Nanobody mutations against a Halomonas head-tail joining protein

The target was the head-tail joining protein from Halomonas, or possibly one domain of it: MSFSDLSDRLDEAVMEHLADTQSGTYTPATGDPVTLPVIVERDVERTVGGYQGTVVERRTELSVLLADLPDAKRGETITVGSDTWVLETPLANDGRWITWKVKPERP

The starting nanobody, numbered sequentially, was: QVQLQESGGGLVQAGGSLRLSCAASGSISSIDIVTWYRQAPGKQREWVATMLDSGKIIYASSVEGRFTLSRDNAKNTVYLQMNSLKPEDTAVYYCNLHIGKTAYWGQGTQVTVSS

In silico complex, binder last:
């Protein structure tokens, strides 16, 4: 294994840790829960634009594979560890990952 | 295009082991994400294990410690080593591979674990 290979693997491990890639449980409105790999990025600051200009938003982003959850709905939940996240707004779909803006289930 | 062939299923006694293979052929650029699923009769498909682009592997809690996901890039083949098998592991096992931004599915291989 070359030095470059070690460096690349370390960078990805750090990113996955920061993004908290873990096993999670999706709870549909009807039907049985689904276990799947989940990427969570907590407290991300994003610049979002709109008609009235640019704002900075702090949010949590949650990504799942399209193959696992092609039909997830706003308001459904995904639990990762002790945290339960409510799906709020789909943000991106790159053909592999679907990324959602999420909020904690608890106020 | 790309074709996937699963193999290695069969009938095994509880406590036994099987190794499933999923071989990709055709126009293979790179295998980016590897996922195994299983589906028992009358149940919805269940996620088993995923290897990410980084090489990190995540297992469902029901199989962690018993199953091992691996790959052989030279052969464009991925493997699921299944140890300490239980009757509850009985299912059709499917591989799903992301190759060149496209997801491909195998046809499935039956695993039957007798008590």
């Amino acid at each position: 294994m070359s030095f470059s290979d070690l460096s690349d693997r370390l960078d990805e491990a750090v990113m996955e840790h920061l993004a908290d890639t873990q096993s999670g449980t999706y709870t549909p409105a009807t039907g049985d829960p689904v276990t799947l790999p989940v990427i969570v990025e907590r407290d991300v600051e994003r610049t979002v634009g709109g008609y009235q200009g640019t704002v900075v938003e702090r949010r949590t982003e949650l990504s799942v594979l399209l193959a696992d959850l092609p039909d997830a709905k706003r308001g459904e939940t995904i639990t990762v560890g002790s945290d339960t996240w409510v799906l709020e707004t789909p943000l991106a779909n790159d053909g592999r990952w679907i990324t959602w803006k999420v909020k904690p289930e608890r106020p | 295009q790309v074709q996937l062939q699963e193999s290695g299923g069969g009938l095994v006694q509880a406590g036994g082991s099987l190794r499933l293979s999923c071989a990709a052929s055709g126009s293979i650029s790179s295998i980016d994400i590897v996922t195994w699923y299983r589906q028992a009769p009358g149940k919805q498909r269940e996620w088993v294990a995923t290897m990410l682009d980084s090489g990190k592997i995540i297992y469902a809690s029901s199989v962690e410690g018993r199953f091992t996901l691996s790959r052989d890039n030279a052969k464009n083949t991925v493997y699921l080593q299944m140890n300490s098998l239980k009757p509850e592991d009985t299912a059709v096992y499917y591989c799903n591979l992301h190759i060149g931004k496209t997801a491909y599915w195998g046809q499935g291989t039956q695993v039957t674990v007798s008590s």

Every structure and effect described here was computed rather than measured, with each effect judged from a predicted interface.

1. The first variant changed nanobody threonine 50 to serine, serine 54 to arginine and tyrosine 59 to arginine, all in CDR2. Predicted affinity decreased, so the starting design remained the parent, the best design so far. Thr50 had only grazed target Pro37 and Leu65, Tyr59 had brushed target Ser23, and Ser54 had no consistent partner. The variant could not be placed reliably, and those faint contacts did not explain the loss.

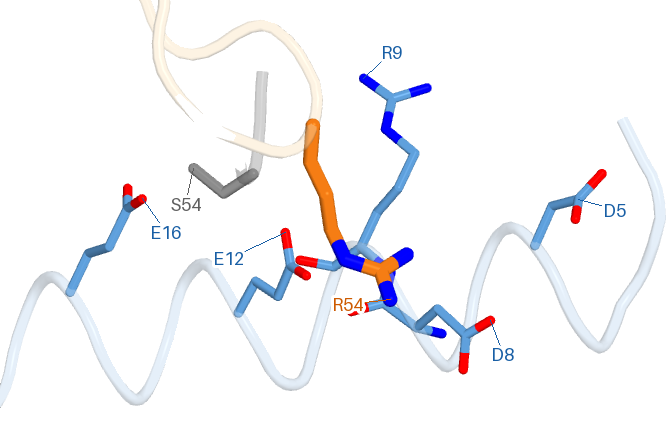
Serine 54 to arginine, overlaid on the parent's pose, with the old side chain gray, the new one orange, and target Asp5, Asp8, Arg9, Glu12 and Glu16 blue. In every panel, a dashed line is a polar contact in that particular model; the text follows the consensus of the predictions, so the two can differ.

2. Isoleucine 33 to glutamate in CDR1, leucine 52 to phenylalanine in CDR2 and histidine 98 to glutamine in CDR3 were together disfavored by the calculation. Ile33 had rested against target Leu65, Arg96 and Trp97, Leu52 against target Thr21 and Trp97, and His98 against target Arg96. Putting a charge on that largely nonpolar surface may have been costly, but no dependable pose emerged to show it.

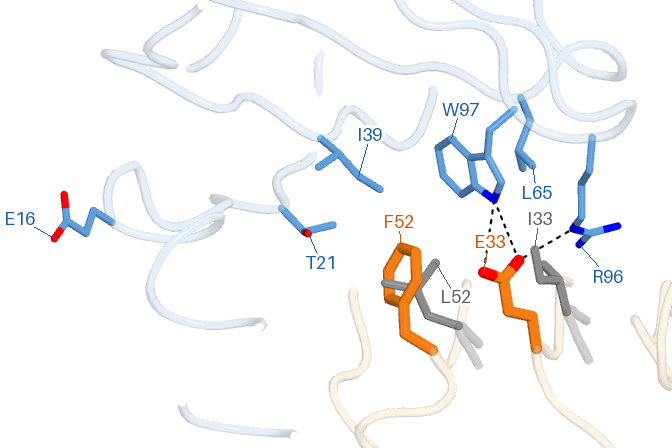
Isoleucine 33 to glutamate and leucine 52 to phenylalanine, with target Thr21, Leu65, Arg96 and Trp97.

3. With isoleucine 33 to tryptophan and serine 54 to asparagine, predicted affinity was much lower. A bulky ring replaced the compact side chain beside target Leu65, Arg96 and Trp97, while an amide replaced a serine without steady contacts. The variant's placement was uncertain, and neither mutation could be blamed alone.

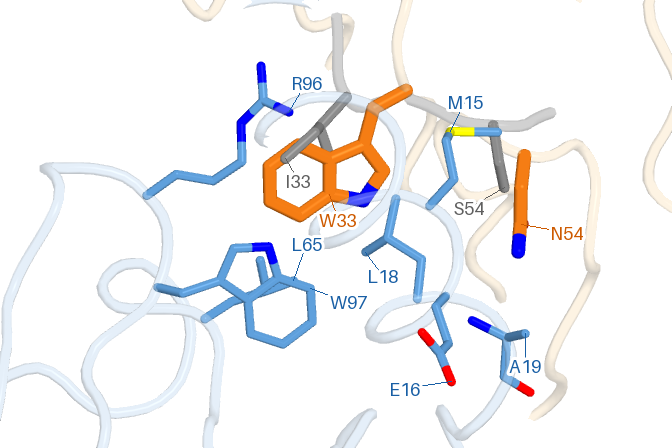
Isoleucine 33 to tryptophan and serine 54 to asparagine, with target Leu18, Leu65, Arg96 and Trp97.

4. Pairing leucine 52 to phenylalanine with lysine 101 to aspartate, in CDR3, decreased predicted affinity sharply. Phenylalanine may have been too large for leucine's place against target Thr21 and Trp97. However, the charge was also reversed at Lys101, which had skimmed target Gly95, and there was no trustworthy pose to inspect.

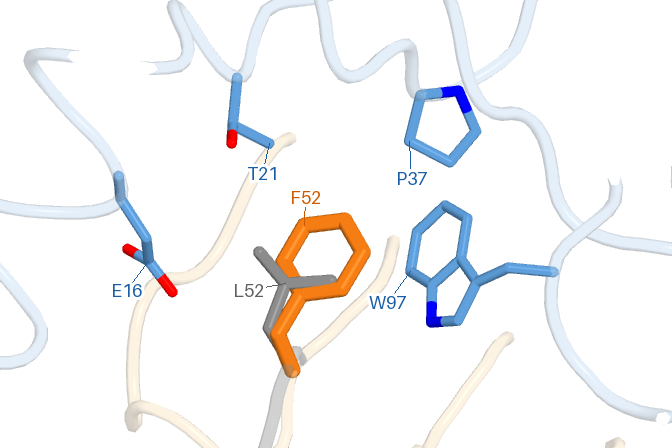
Leucine 52 to phenylalanine, overlaid on the parent's pose, with target Glu16, Thr21, Pro37 and Trp97.

5. Serine 54 to leucine with lysine 101 to aspartate was expected to give a much weaker binder. Neither original residue had made a substantial contact, yet the nanobody no longer settled into a convincing position. The parent's contacts offered no explanation.

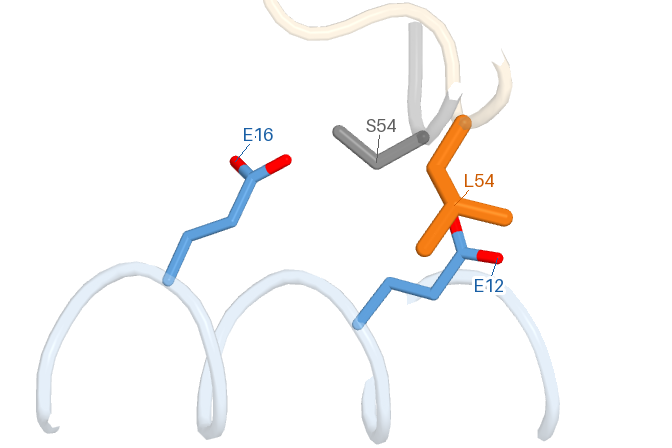
Serine 54 to leucine, overlaid on the parent's pose, with target Glu12 and Glu16.

6. The next variant combined threonine 35 to tyrosine, aspartate 53 to asparagine and serine 54 to glutamate, and the calculation strongly disfavored it. Thr35 in CDR1 had lightly touched target Leu65, and Asp53 in CDR2 had formed a salt bridge with target Arg96. Neutral asparagine could not supply that charge, and tyrosine added considerable bulk. Either could have hurt, though the pose was unresolved.

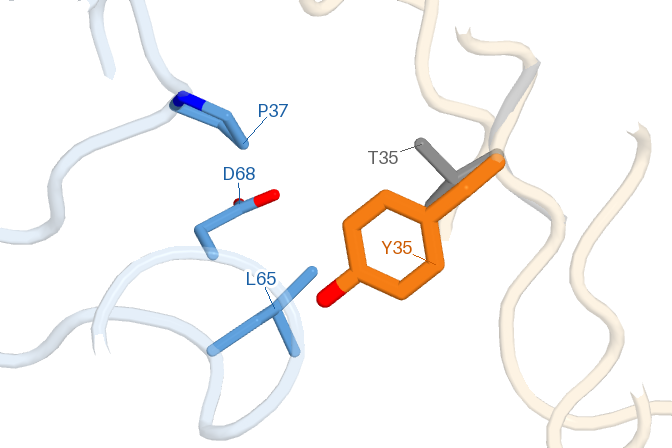
Threonine 35 to tyrosine, overlaid on the parent's pose, with target Pro37, Leu65 and Asp68.

7. Tyrosine 59 to aspartate and asparagine 96 to aspartate left predicted affinity far lower. The nanobody's Tyr59 had just reached target Ser23, and its Asn96, in CDR3, target Ala67. No reliable complex was obtained. Extra negative charge may have suited this acidic target poorly, but that was only an inference.

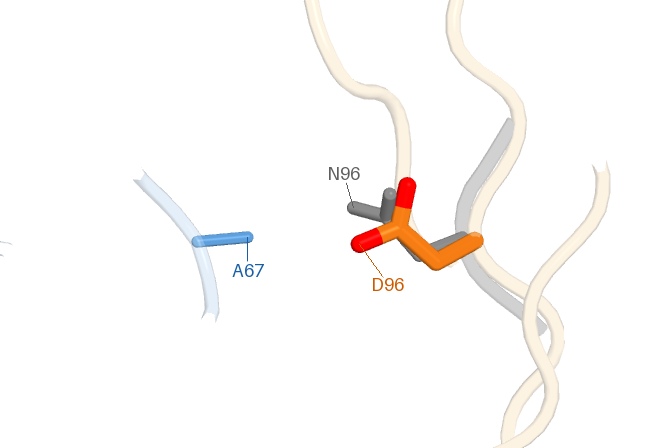
Nanobody asparagine 96 to aspartate, overlaid on the parent's pose, with target Ala67.

8. With aspartate 32 to glutamate, in CDR1, and leucine 52 to valine, predicted affinity increased. The longer Glu32 kept the salt bridge to target Arg96, and the smaller Val52 still lay against target Thr21 and Trp97. Nanobody Lys56 also gained a salt bridge to target Asp20. Valine may have let CDR2 settle more comfortably, though the mutations were not tested separately. This variant became the parent.

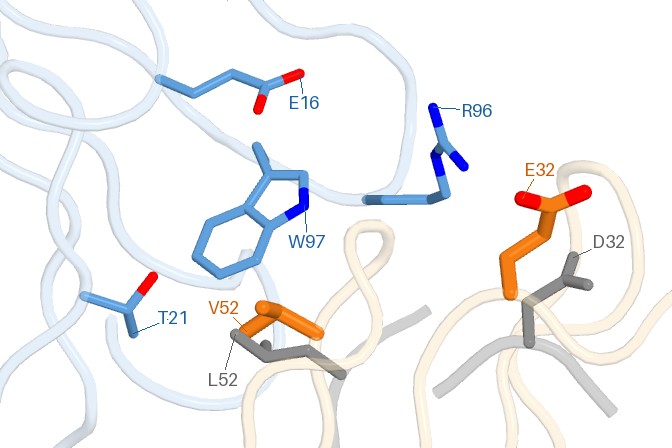
Leucine 52 to valine and aspartate 32 to glutamate, with target Glu16, Thr21, Arg96 and Trp97.

9. Isoleucine 33 to tryptophan with threonine 102 to alanine, in CDR3, was favored by the calculation. Trp33 left target Arg96 but kept Leu65 and Trp97 and spread onto Leu18, Thr21 and Pro37. Ala102 brushed target Arg96, whereas threonine had lacked a steady partner. CDR2 contacts shifted too: Val52 traded target Trp97 for Leu18, Ile58 replaced Thr50 against target Pro37, and Lys56 exchanged its salt bridge for a hydrogen bond to the backbone of target Ala19. Broader nonpolar contact may have helped, but the same tryptophan had been in disfavored variant 3, so context apparently mattered. Both mutations were carried forward.

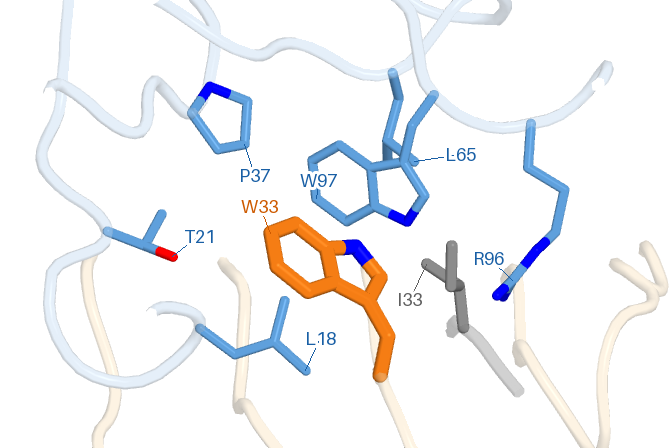
Isoleucine 33 to tryptophan, with target Leu18, Thr21, Pro37, Leu65, Arg96 and Trp97.

10. Glutamate 32 to tryptophan and aspartate 53 to tryptophan brought a large decrease in predicted affinity. Glu32 had leaned on target Met15 and formed a salt bridge with target Arg96, while Asp53 now only grazed target Leu18. Swapping the acids for large neutral rings plausibly cost both charge pairing and fit, although the variant could not be positioned with confidence.

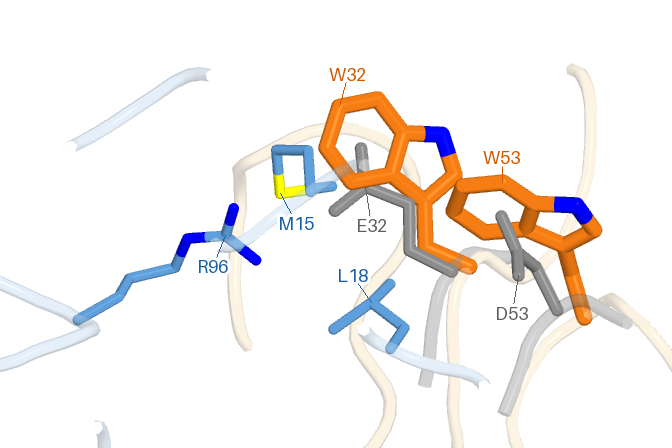
Glutamate 32 to tryptophan and aspartate 53 to tryptophan, overlaid on the parent's pose, with target Met15, Leu18 and Arg96.

11. A variant carrying valine 52 to tyrosine and lysine 101 to arginine was expected to be a far weaker binder. Val52 had sat against target Leu18, and Lys101 had hydrogen-bonded to target Arg96 through its own backbone. Arginine preserved the charge and could in principle make that bond, so the ring at nanobody position 52 seemed the likelier cause. The pose was too uncertain to confirm this.

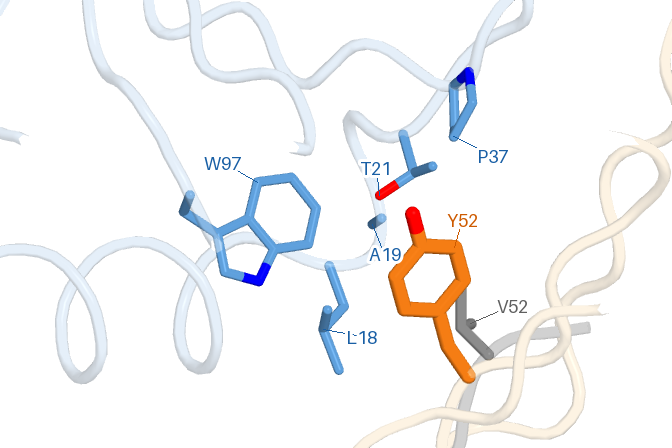
Valine 52 to tyrosine, with target Leu18, Ala19, Thr21, Pro37 and Trp97.

12. After tryptophan 33 to isoleucine, aspartate 53 to glutamate and isoleucine 58 to valine, predicted affinity was higher. The restored Ile33 covered less surface, meeting target Arg96 and Trp97. Where aspartate had hardly reached the target, Glu53 made a salt bridge to target Arg96 and both hydrogen-bonded to and lay against target Trp97. Val58 kept target Thr21 and Gln22 and exchanged Pro37 for Ser23. Nanobody Glu32, Thr50 and Val52 gained packing against target Arg96, Pro37 and Trp97, respectively, while contacts with target Leu18, Ala19 and Leu65 fell away. Glutamate's extra reach was a plausible contributor, though not isolated. All three mutations passed into the new parent.

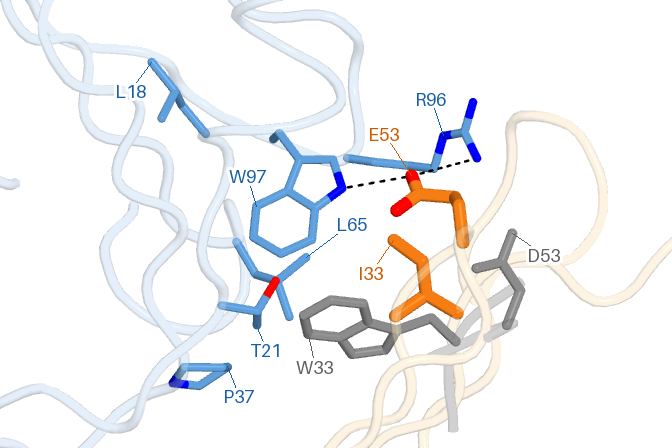
Tryptophan 33 to isoleucine and aspartate 53 to glutamate, with target Leu18, Thr21, Pro37, Leu65, Arg96 and Trp97.

13. Glutamate 32 to aspartate with isoleucine 33 to leucine left predicted affinity essentially unchanged. Asp32 formed a salt bridge with target Arg96 in place of glutamate's packing, and Leu33 kept target Trp97 while trading Arg96 for Leu65. These conservative mutations seemed to exchange contacts of similar overall worth, and the parent was retained.

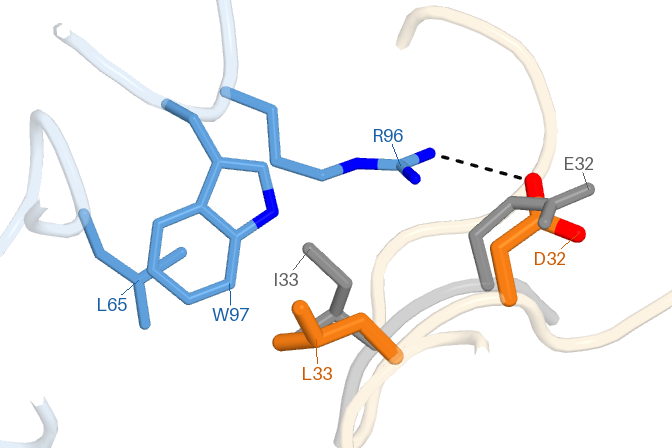
Isoleucine 33 to leucine and glutamate 32 to aspartate, with target Leu65, Arg96 and Trp97.

14. Lysine 56 to phenylalanine, histidine 98 to tyrosine and lysine 101 to leucine were heavily disfavored by the calculation. Phe56 still touched target Thr21 but lost lysine's hydrogen bond to that residue's backbone and its salt bridge to target Asp20. Tyr98 kept target Arg96 and added packing and a hydrogen bond at target Ala67, while Leu101 stayed peripheral. Nanobody Val52 gained target Thr21, and Glu32 lost its packing against target Arg96. The new contacts apparently could not make up for losing lysine's polar ones.

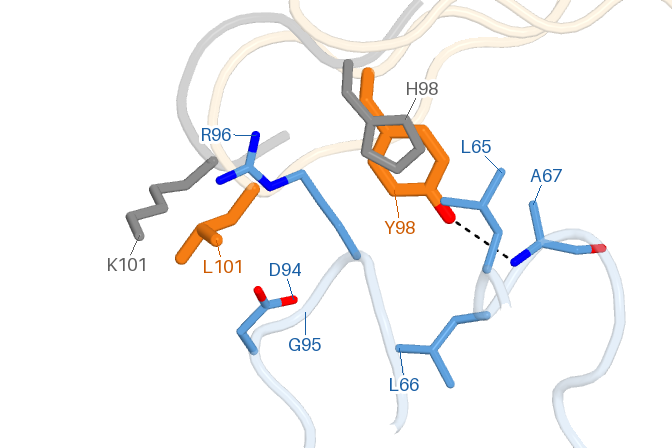
Histidine 98 to tyrosine and lysine 101 to leucine, with target Ala67, Asp94, Gly95 and Arg96.

15. With threonine 50 to phenylalanine, valine 52 to arginine and lysine 56 to tyrosine, predicted affinity decreased steeply. Phe50 extended from target Pro37 onto Thr21, Leu65 and Trp97, but Arg52 only skimmed target Ile39 and Trp97. Tyr56 kept the hydrogen bond to target Thr21 without the bridge to Asp20. Nanobody Glu53 also lost its salt bridge and hydrogen bond, and Glu32 its packing, suggesting that the added bulk had displaced useful neighbors.

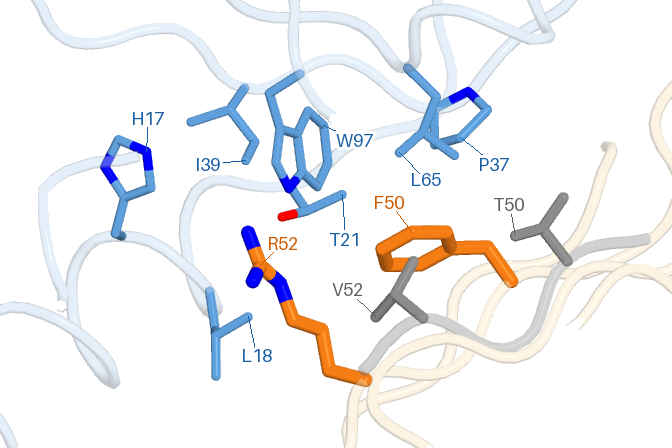
Threonine 50 to phenylalanine and valine 52 to arginine, with target Thr21, Pro37, Ile39, Leu65 and Trp97.

16. Valine 52 to isoleucine with glutamate 53 to glutamine was expected to yield a weaker binder. Ile52 still rested on target Trp97. Gln53 kept the hydrogen bond to that tryptophan but lost its packing there and the salt bridge to target Arg96, which also lost contact with nanobody Glu32. Because glutamine resembles glutamate in shape, the missing charge was a likely cause, though the larger isoleucine could have contributed.

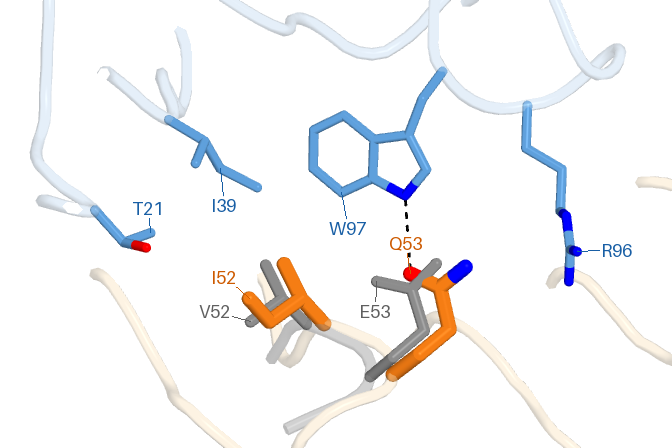
Glutamate 53 to glutamine and valine 52 to isoleucine, with target Thr21, Ile39, Arg96 and Trp97.

17. For lysine 56 to leucine, valine 58 to threonine and glycine 100 to asparagine, predicted affinity was much lower. Leu56 lay against target Asp20 without pairing with its charge and gave up lysine's contacts with target Thr21. Thr58 preserved valine's packing and added a hydrogen bond to the backbone of target Thr21. Asn100 in CDR3 lost glycine's slight touch on target Arg96, and nanobody Glu32 lost its packing there. The new hydrogen bond seemed a poor substitute for the lysine.

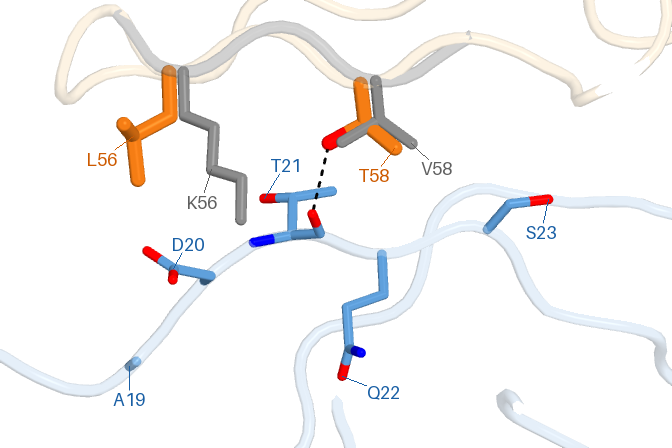
Valine 58 to threonine and lysine 56 to leucine, with target Ala19, Asp20, Thr21, Gln22 and Ser23.

The best design overall was variant 12: QVQLQESGGGLVQAGGSLRLSCAASGSISSIEIVTWYRQAPGKQREWVATMVESGKIVYASSVEGRFTLSRDNAKNTVYLQMNSLKPEDTAVYYCNLHIGKAAYWGQGTQVTVSS

It differed from the start by aspartate 32 to glutamate, leucine 52 to valine, aspartate 53 to glutamate, isoleucine 58 to valine and threonine 102 to alanine. Its predicted affinity was far higher than the starting nanobody's, and its interface was modelled with moderate confidence.

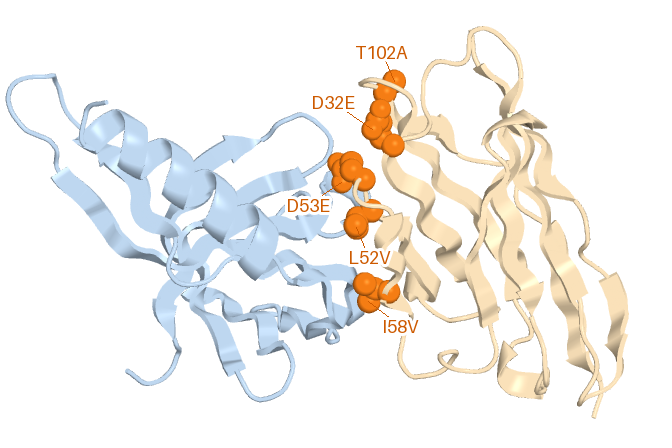
The whole final complex, with the target pale blue, the nanobody pale orange and the side chains that differ from the start as orange spheres.

So what did this target want from a binder? Mutations always came in groups, so the preferences were inferred. The predictions favored two charged anchors in CDR2: glutamate at 53, reaching target Arg96 and Trp97, and lysine at 56, pairing with target Asp20 and the backbone of Thr21. Around them they favored compact side chains: valine at 52 against target Trp97, valine at 58 along the target strand from Thr21 to Ser23, and threonine at 50 on target Pro37. In CDR1 they favored an acid at 32 near target Arg96 and a hydrophobic residue at 33 against target Trp97, with isoleucine or leucine serving and tryptophan depending on context.

Nanobody His98 against target Arg96 and three framework residues that were never varied completed the interface. Tyr37 hydrogen-bonded to target Asp68, Arg45 to the backbone of target Ala67, and Trp47 covered target Ser23, Thr35, Leu36 and Pro37.

As for what to avoid, the predictions disfavored every variant that enlarged nanobody residue 52, removed the charge at 53 or replaced the lysine at 56, even when it gained contacts elsewhere. They also disfavored every variant that altered the nanobody's Ser54 or Lys101, for reasons the contacts did not reveal.